Substitutions in an antibody Fv against an IS200-like transposase domain

The target, a transposase IS200-like domain-containing protein: MNSQTSKVYLFIHVITCVKNKEPLLTKPVRTVLFAHIKKHATENGINVLSVNGTDDHMHIVVQMMPTQNLAQIMKSIRTDSSAWINDGNFIKSHFEWEEGFAALSVSPSGIKQVLDYLEKQEEHHKTKTLESELEVFQKIQI

The starting Fv: VH: EVQLVESGGGLVKPGGSLKLSCAASGFTFNLYYFSWVRQTPEKRLELVAHITSRLGKTYYPDTVKGRFTISRDNAKNTLYLQMSSLKSEDTAMYYCTRLLSPGSPGDYWGQGTTLTVSS VL: DIVMTQSHKFMSTSVGDRVSITCKASQDIGDEVAWYQQRPGQSPKLLIYSAEFRMTGVPDRFTGSGSGTDFTFTISSVQAEDLAVYYCQQGLDDLLTFGGGTKLEIK

This is the structural model for those sequences.
Amino acid sequence: MNSQTSKVYLFIHVITCVKNKEPLLTKPVRTVLFAHIKKHATENGINVLSVNGTDDHMHIVVQMMPTQNLAQIMKSIRTDSSAWINDGNFIKSHFEWEEGFAALSVSPSGIKQVLDYLEKQEEHHKTKTLESELEVFQKIQI
Amino acid sequence: EVQLVESGGGLVKPGGSLKLSCAASGFTFNLYYFSWVRQTPEKRLELVAHITSRLGKTYYPDTVKGRFTISRDNAKNTLYLQMSSLKSEDTAMYYCTRLLSPGSPGDYWGQGTTLTVSS
Amino acid sequence: DIVMTQSHKFMSTSVGDRVSITCKASQDIGDEVAWYQQRPGQSPKLLIYSAEFRMTGVPDRFTGSGSGTDFTFTISSVQAEDLAVYYCQQGLDDLLTFGGGTKLEIK
């Protein structure tokens, strides 16, 4: 008799942009936003491994349970975070996420490299543009 | 327009109990986390309780653990601090605070309510 | 517990002067420091978070710096209304401990 249940290792790297790529997520703002997103995720059973980004976009790496829906996860995070930013007046204009997001699966052998990439987002953008960063998602129209 | 209004302070004898309330307005209460911070007569600031989860997870320093209970009523936009087994060391101004980020500094503070524990 | 130490309980200054208030953490807390101002008869007001970021509406003369264990709060040109007690606070763990405060007196 086998007592094993399903073993599922699903890692998804998601990019979501500020509407019209407006550079509204200044470092003071994104510092508190990413803390809020991590807390919201934990409270909702969403295993966020990393959150980072720049002024105009955010990277999230999620380890998904087989019972979870990626669209529901991203709707939960984006709806709550935009409501929180707008309610708190962290930004003078109205904040919205751009419709849609880019997502790629990440192999278990590649997860450490992706997490290191997220950790160094500010360093990457000192020498690379958002456009060059998005080239990893060449197949996805945004 | 963000307002936090504490109430319920007063004079209590050692061993007594008291419940503080904090009425919140001007923001969407359910989006935020809260704490109670007290200021002693010596002007030192001390955390006494905070809610680090909108599902109600709480944290207490050892000085009040087991004696104080923080709670939130999202329907009434109200934060509470139930205090029991009060000691003279609990004499302070008690502030309700809204946290800027979970488990982090308070970006808005109420005016405070005074608790005096004296025989 | 993470102890936050403000070495000066009092500092005396004049309008227009540059003043720096220090805070030392008992362990590495990264940039998880906040600075508060408490004017006489008022509640504490958050000025600086994450060591260096000003809250909306806080004048440019207030700055924060430092990382690890040593943190500095600076008023570049003191104004009469800056008469207050200034507190640092660590935000690394759930204890959220405060420094003892530094009272700034204006001559």

The site is mostly helical. At one end, target residues Lys27, Pro28, Thr31 and Val32 meet VL. A polar stretch comprising His36, Lys39, His40 and Glu43 faces VH, as does a patch formed by Asp80, Ala83, Trp84, Asp87, Gly88 and the loop residue Phe90.

Binder residues are marked VH or VL, and unmarked residues belong to the target. Numbering is sequential along each chain and follows no antibody scheme. Every structure and effect here is computed, and none comes from a measurement. Each variant is made from and compared with the working design, the best so far, which is initially the starting Fv.

1. What does VH p.Tyr32Ile/VL p.Tyr49Asn do? It is predicted to impair binding severely, and the working design stands. VH Tyr32 lies against Trp84 and hydrogen-bonds to Asp87 and the Gly88 backbone. VL Tyr49, a framework residue, covers Pro28 and Val32 and bonds to the Pro28 backbone. The variant cannot be placed reliably on the target. Losing two rings that combine packing with hydrogen bonding is a plausible cause, though their shares cannot be separated.

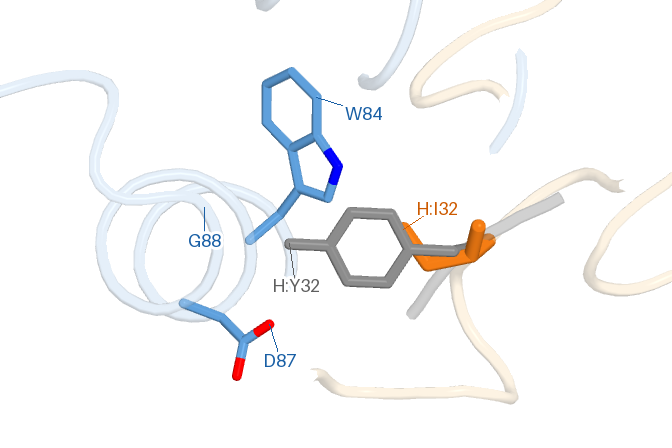
VH p.Tyr32Ile is overlaid on the earlier pose beside Trp84, Asp87 and Gly88, with the old side chain gray, the new one orange and target residues blue. In every panel, a dashed line is a polar contact in that particular model; the text follows the consensus of the predictions, so the two can differ.

2. How does VH p.Ser53Gly/p.Arg54Ile fare in CDR-H2? The predicted effect is negative, so neither substitution is kept. VH Ser53 touches and hydrogen-bonds to Glu43, while VH Arg54 bonds to His40 and forms salt bridges with Glu43 and Asp80. Their replacements offer only backbone hydrogen bonds to Glu43. Removing a positive charge near two acids probably costs something in this pose, and glycine may also loosen the loop.

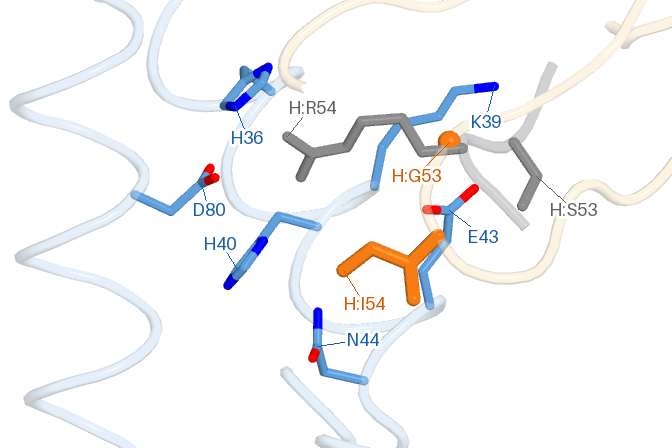
VH p.Ser53Gly/p.Arg54Ile is shown with His40, Glu43 and Asp80.

3. What follows from VH p.Tyr33Ile/VL p.Phe53His? Predicted binding suffers greatly, and the pair is dropped. In the working design, VH Tyr33 rests along Lys39 and Glu43 and hydrogen-bonds to the latter, while VL Phe53 covers Lys27, Pro28 and Thr31. No dependable pose emerges for the variant. Isoleucine's shorter reach or histidine's greater polarity could be responsible, or both.

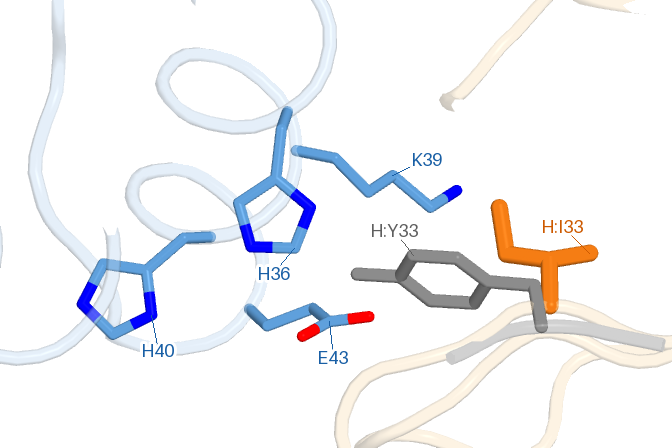
VH p.Tyr33Ile is overlaid on the earlier pose near Lys39 and Glu43.

4. Does VH p.Leu31Val, in CDR-H1, change anything? It is predicted to impair binding and is not retained. VH Leu31 sits against Ala83, Trp84 and Asp87, whereas valine touches Asp80, Ala83 and Trp84. VH Phe27 and VH Arg98 pick up contacts with Asp87, but VH Tyr32 trades its hydrogen bond to Asp87 for one to the Trp84 backbone. The shorter, beta-branched side chain seems to reseat the loop less favorably.

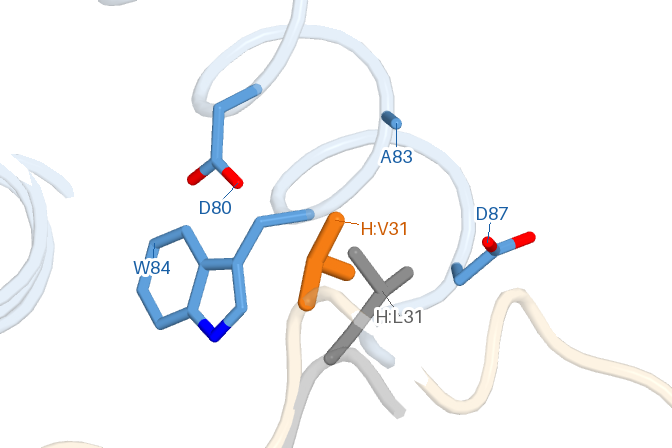
VH p.Leu31Val appears with Asp80, Ala83, Trp84 and Asp87.

5. What is the effect of VH p.Thr52Ser/VL p.Ser50Leu? The prediction is strongly negative, leaving the working design unchanged. VH Thr52 makes a backbone hydrogen bond to Lys39, and VL Ser50 only grazes Thr31. These modest contacts do not explain so large a loss, and the variant's placement is too uncertain to help. Crowding by the bulkier leucine is one untested possibility.

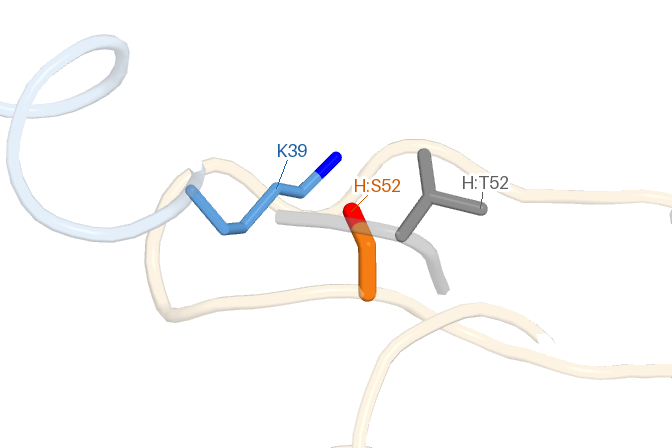
VH p.Thr52Ser is drawn beside Lys39.

6. How does VH p.Leu31Thr/VL p.Tyr49Asn compare? It is predicted to impair binding greatly and is set aside. The substitutions remove the leucine lying on Ala83, Trp84 and Asp87 and the ring lying on Pro28 and Val32, and no trustworthy complex results. Both variants containing VL Asn49 fare very poorly, which casts suspicion on it, but each also alters a contacting CDR-H1 residue.

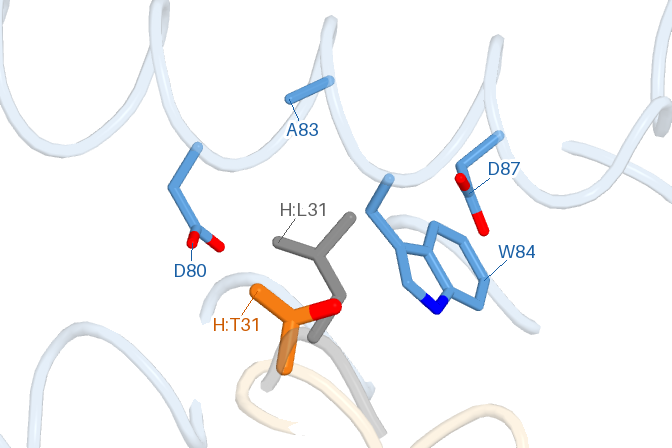
VH p.Leu31Thr is overlaid on the earlier pose near Ala83, Trp84 and Asp87.

7. What happens with VH p.Tyr32Trp? It is predicted to improve binding and enters the working design. Like tyrosine, tryptophan contacts Trp84 and hydrogen-bonds to Asp87. It gives up the bond to the Gly88 backbone but now packs against Gly88 and Phe90, while VH Pro102 loses contact with His36. The larger indole probably covers this aromatic patch better while still supplying a hydrogen-bond donor.

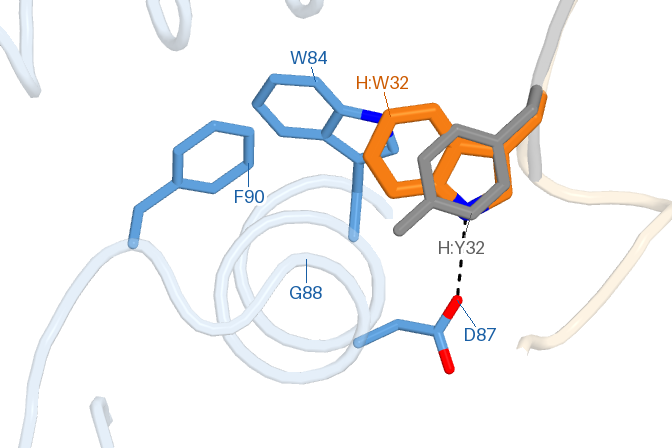
VH p.Tyr32Trp is shown among Trp84, Asp87, Gly88 and Phe90.

8. How does CDR-H3 respond to VH p.Leu100Asp? The predicted effect is large and negative, so leucine stays. VH Leu100 nestles against Val32 and Phe90, both nonpolar, and with aspartate the Fv has no well-defined placement. The likely reason is that a carboxylate here would have to shed water without gaining a polar partner.

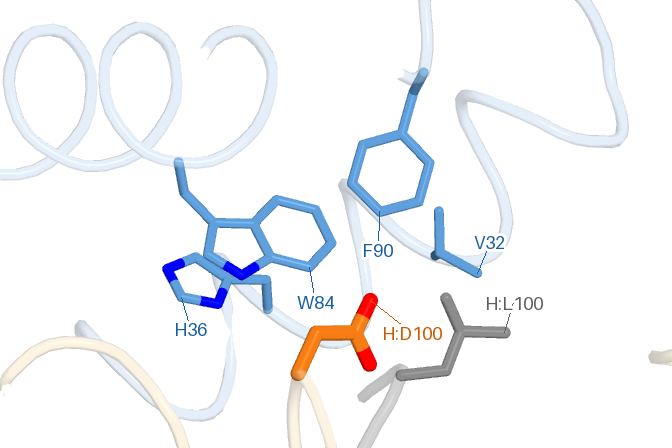
VH p.Leu100Asp is overlaid on the earlier pose near Val32, Trp84 and Phe90.

9. What does removing a hydroxyl through VH p.Tyr33Phe do? Predicted binding is essentially unchanged, and the working design keeps tyrosine. Phenylalanine still lies along Lys39 but loses both the packing and the hydrogen bond with Glu43. That link to Glu43 therefore appears to contribute little, perhaps because water can replace it.

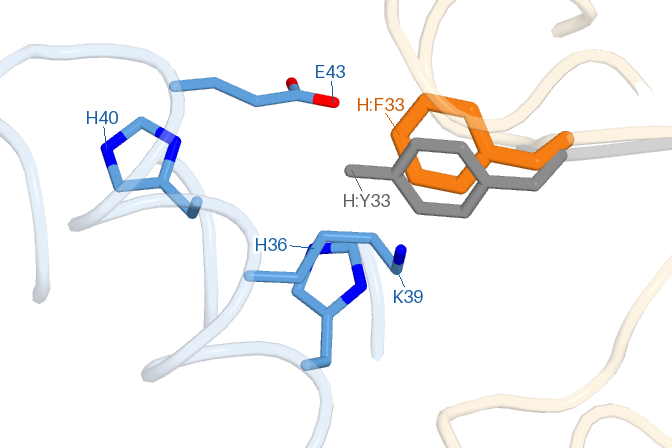
VH p.Tyr33Phe appears beside Lys39 and Glu43.

10. What comes of VH p.Tyr33Gln/p.Ser53Trp? The predicted effect is positive, and both substitutions are carried forward. VH Gln33 leaves Glu43 but touches and hydrogen-bonds to Lys39. Where serine reaches only Glu43, VH Trp53 spreads across His36, Lys39, His40 and Glu43. Nearby, VH Thr52 gains packing and a hydrogen bond with Glu43, and VH Leu100 reaches Trp84, while VH Trp32 loses Phe90 and VH Pro102 loses Lys39. Broader coverage of the helix and an acceptor for the lysine could both help, so the credit belongs to the pair.

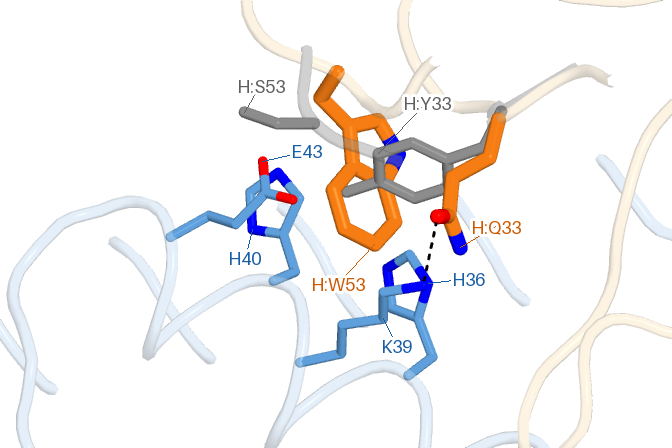
VH p.Tyr33Gln/p.Ser53Trp is shown with His36, Lys39, His40 and Glu43, the old binder overlaid on the new pose.

11. Does VH p.Thr52Ile make a difference? It is predicted to impair binding, and threonine remains. Isoleucine has no hydroxyl to bond with Glu43 and merely brushes that residue and Lys39. VH Gln33 also loses its bond to Lys39, and VH Trp53 slips off His36 and Lys39, although VH Trp32 regains Phe90. Threonine's size and polarity apparently help seat its neighbors too.

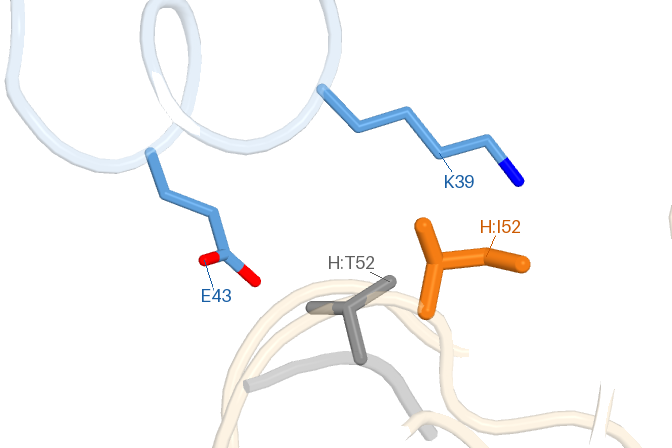
VH p.Thr52Ile is drawn with Lys39 and Glu43.

12. Where does VH p.Ser101His/p.Pro102Thr lead? Its predicted effect is negative, and it is not adopted. Both original residues rest on Ala35. Histidine extends to Val32 and His36 as well, threonine meets Lys39, and VH Tyr59 gains a bond to Glu43. However, VH Gln33 loses its hold on Lys39 and VH Leu100 leaves Trp84. The new contacts may be worth less than those displaced, and removing proline may make the loop more flexible.

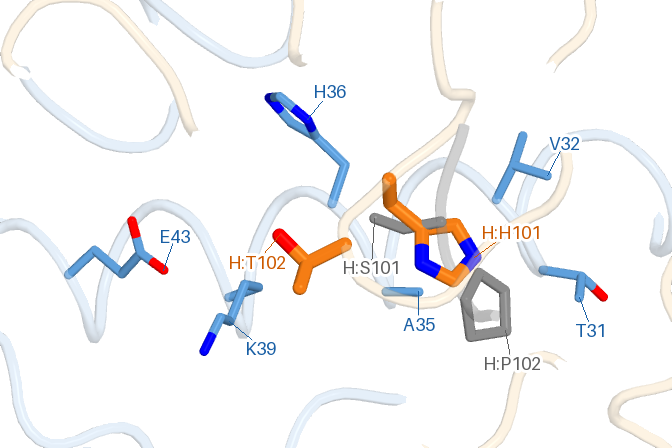
VH p.Ser101His/p.Pro102Thr appears with Val32, Ala35, His36 and Lys39.

13. What does VH p.Arg54Ser do at this stage? The predicted effect is neutral, and arginine stays. In the current working design, VH Arg54 no longer makes its original salt bridges and only skims Glu43. Serine makes no lasting contact, but there is apparently little left to lose. A residue's role needs rechecking once its neighbors change.

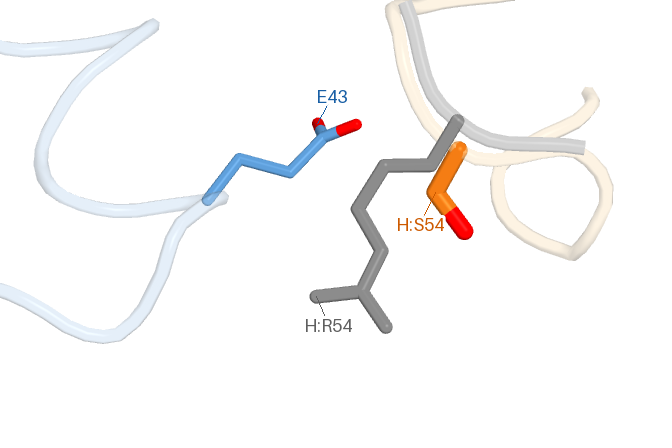
VH p.Arg54Ser is shown near Glu43.

14. How does VH p.Leu31His/p.Trp53Glu turn out? The pair is predicted to impair binding and is discarded. VH His31 bonds to Asp80 in place of leucine's packing on Ala83, Trp84 and Asp87. Contacts around Asp87 rearrange, with VH Thr28 losing a hydrogen bond there. VH Glu53 touches and bonds to His40 but lacks tryptophan's broad coverage and brings a negative charge near Asp80. Lost packing and repulsion probably outweigh the new bonds.

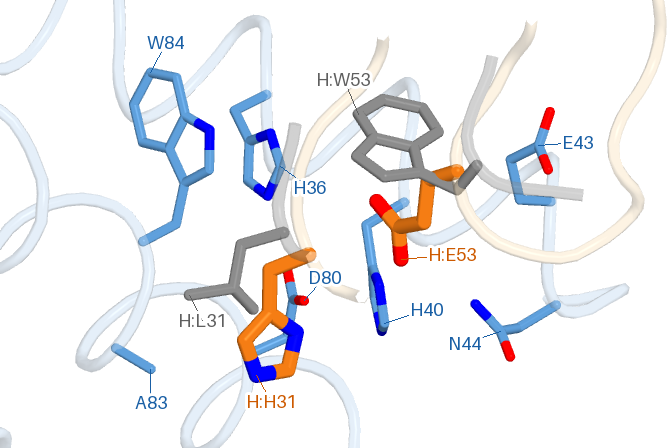
VH p.Leu31His/p.Trp53Glu is drawn with His40, Asp80, Ala83 and Trp84.

15. What about VH p.Trp53Asn alone? The effect on predicted binding is negative, so tryptophan is retained. Asparagine scarcely reaches Glu43 and gives up His36, Lys39 and His40. New hydrogen bonds from VH Arg54 to Asn44 and from the VH Leu55 backbone to Glu43 do not compensate. Since asparagine is uncharged, this suggests that the indole's broad surface matters in itself.

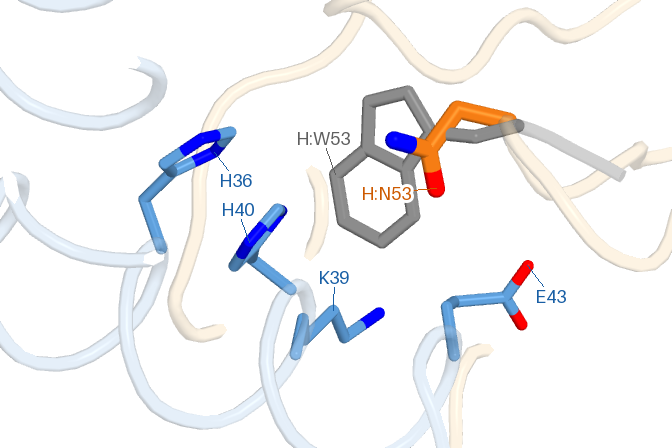
VH p.Trp53Asn appears with His36, Lys39, His40 and Glu43.

16. What results from VH p.Thr28Asn/VL p.Phe53Ile? Predicted binding stays about level, and the working design is kept. VH Asn28 preserves the backbone hydrogen bond to Asp87 but not the side-chain one. VL Ile53 holds Pro28 and Thr31 while losing Lys27, and VL Tyr49 stops packing on Pro28. These positions seem to tolerate change when the backbone bond and some nonpolar contact survive.

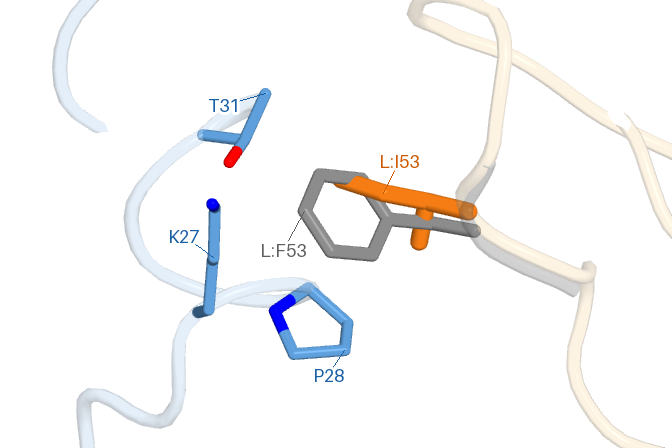
VL p.Phe53Ile is shown beside Lys27, Pro28 and Thr31.

17. What is the consequence of VH p.Arg98Gly? It is predicted to impair binding severely, so arginine remains. VH Arg98 makes only glancing contact with Asp87 and Gly88, yet the variant has no reliable pose. Direct contacts do not explain this. An arginine at the base of CDR-H3 often supports the loop's shape, and glycine may remove that support.

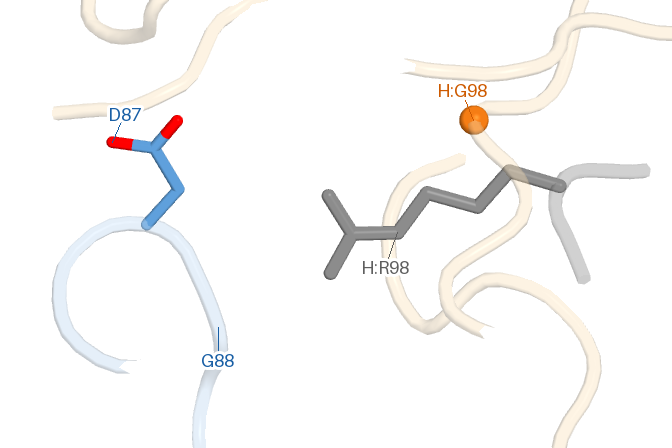
VH p.Arg98Gly is drawn near Asp87 and Gly88.

The best design overall is variant 10, which carries VH p.Tyr32Trp/p.Tyr33Gln/p.Ser53Trp relative to the start. It is predicted to bind far better than the starting Fv, and its interface is modelled with confidence.

Its sequence: VH: EVQLVESGGGLVKPGGSLKLSCAASGFTFNLWQFSWVRQTPEKRLELVAHITWRLGKTYYPDTVKGRFTISRDNAKNTLYLQMSSLKSEDTAMYYCTRLLSPGSPGDYWGQGTTLTVSS VL: DIVMTQSHKFMSTSVGDRVSITCKASQDIGDEVAWYQQRPGQSPKLLIYSAEFRMTGVPDRFTGSGSGTDFTFTISSVQAEDLAVYYCQQGLDDLLTFGGGTKLEIK

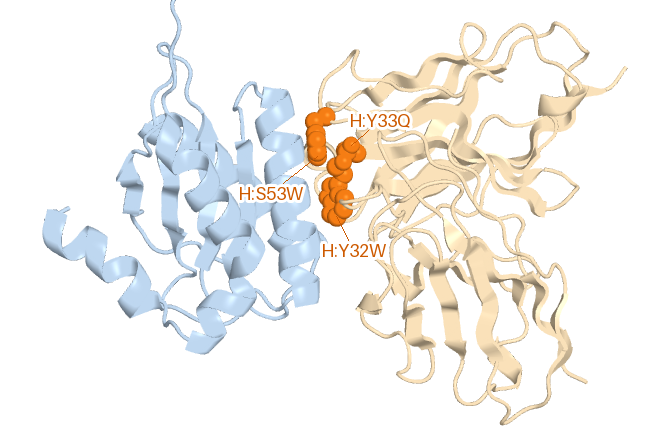
The whole final complex is shown with the target pale blue, the binder pale orange and the side chains that differ from the start as orange spheres.

For this target, the predictions favor broad aromatic side chains at two places: VH Trp32 against Trp84 and Gly88, with a hydrogen bond to Asp87, and VH Trp53 across His36, Lys39, His40 and Glu43. They also favor leucine at VH 31 and VH 100, flanking Trp84, and a compact hydrogen-bonding partner for Glu43 in VH Thr52. Lys39 is met by VH Gln33, whose separate contribution is unknown, and by an untested salt bridge from VL Asp94. On Pro28 and its neighbors, VL Tyr49 and a nonpolar residue at VL 53 look worth keeping, although that evidence comes from paired substitutions. VH 28 and, in the final setting, VH 54 allow some latitude.

The predictions disfavor an acid against the nonpolar surface at VH 100, smaller polar replacements for VH Trp53, valine at VH 31, isoleucine at VH 52 and glycine at VH 98. They also caution against adding CDR-H3 contacts at the expense of those already made with Lys39 and Trp84.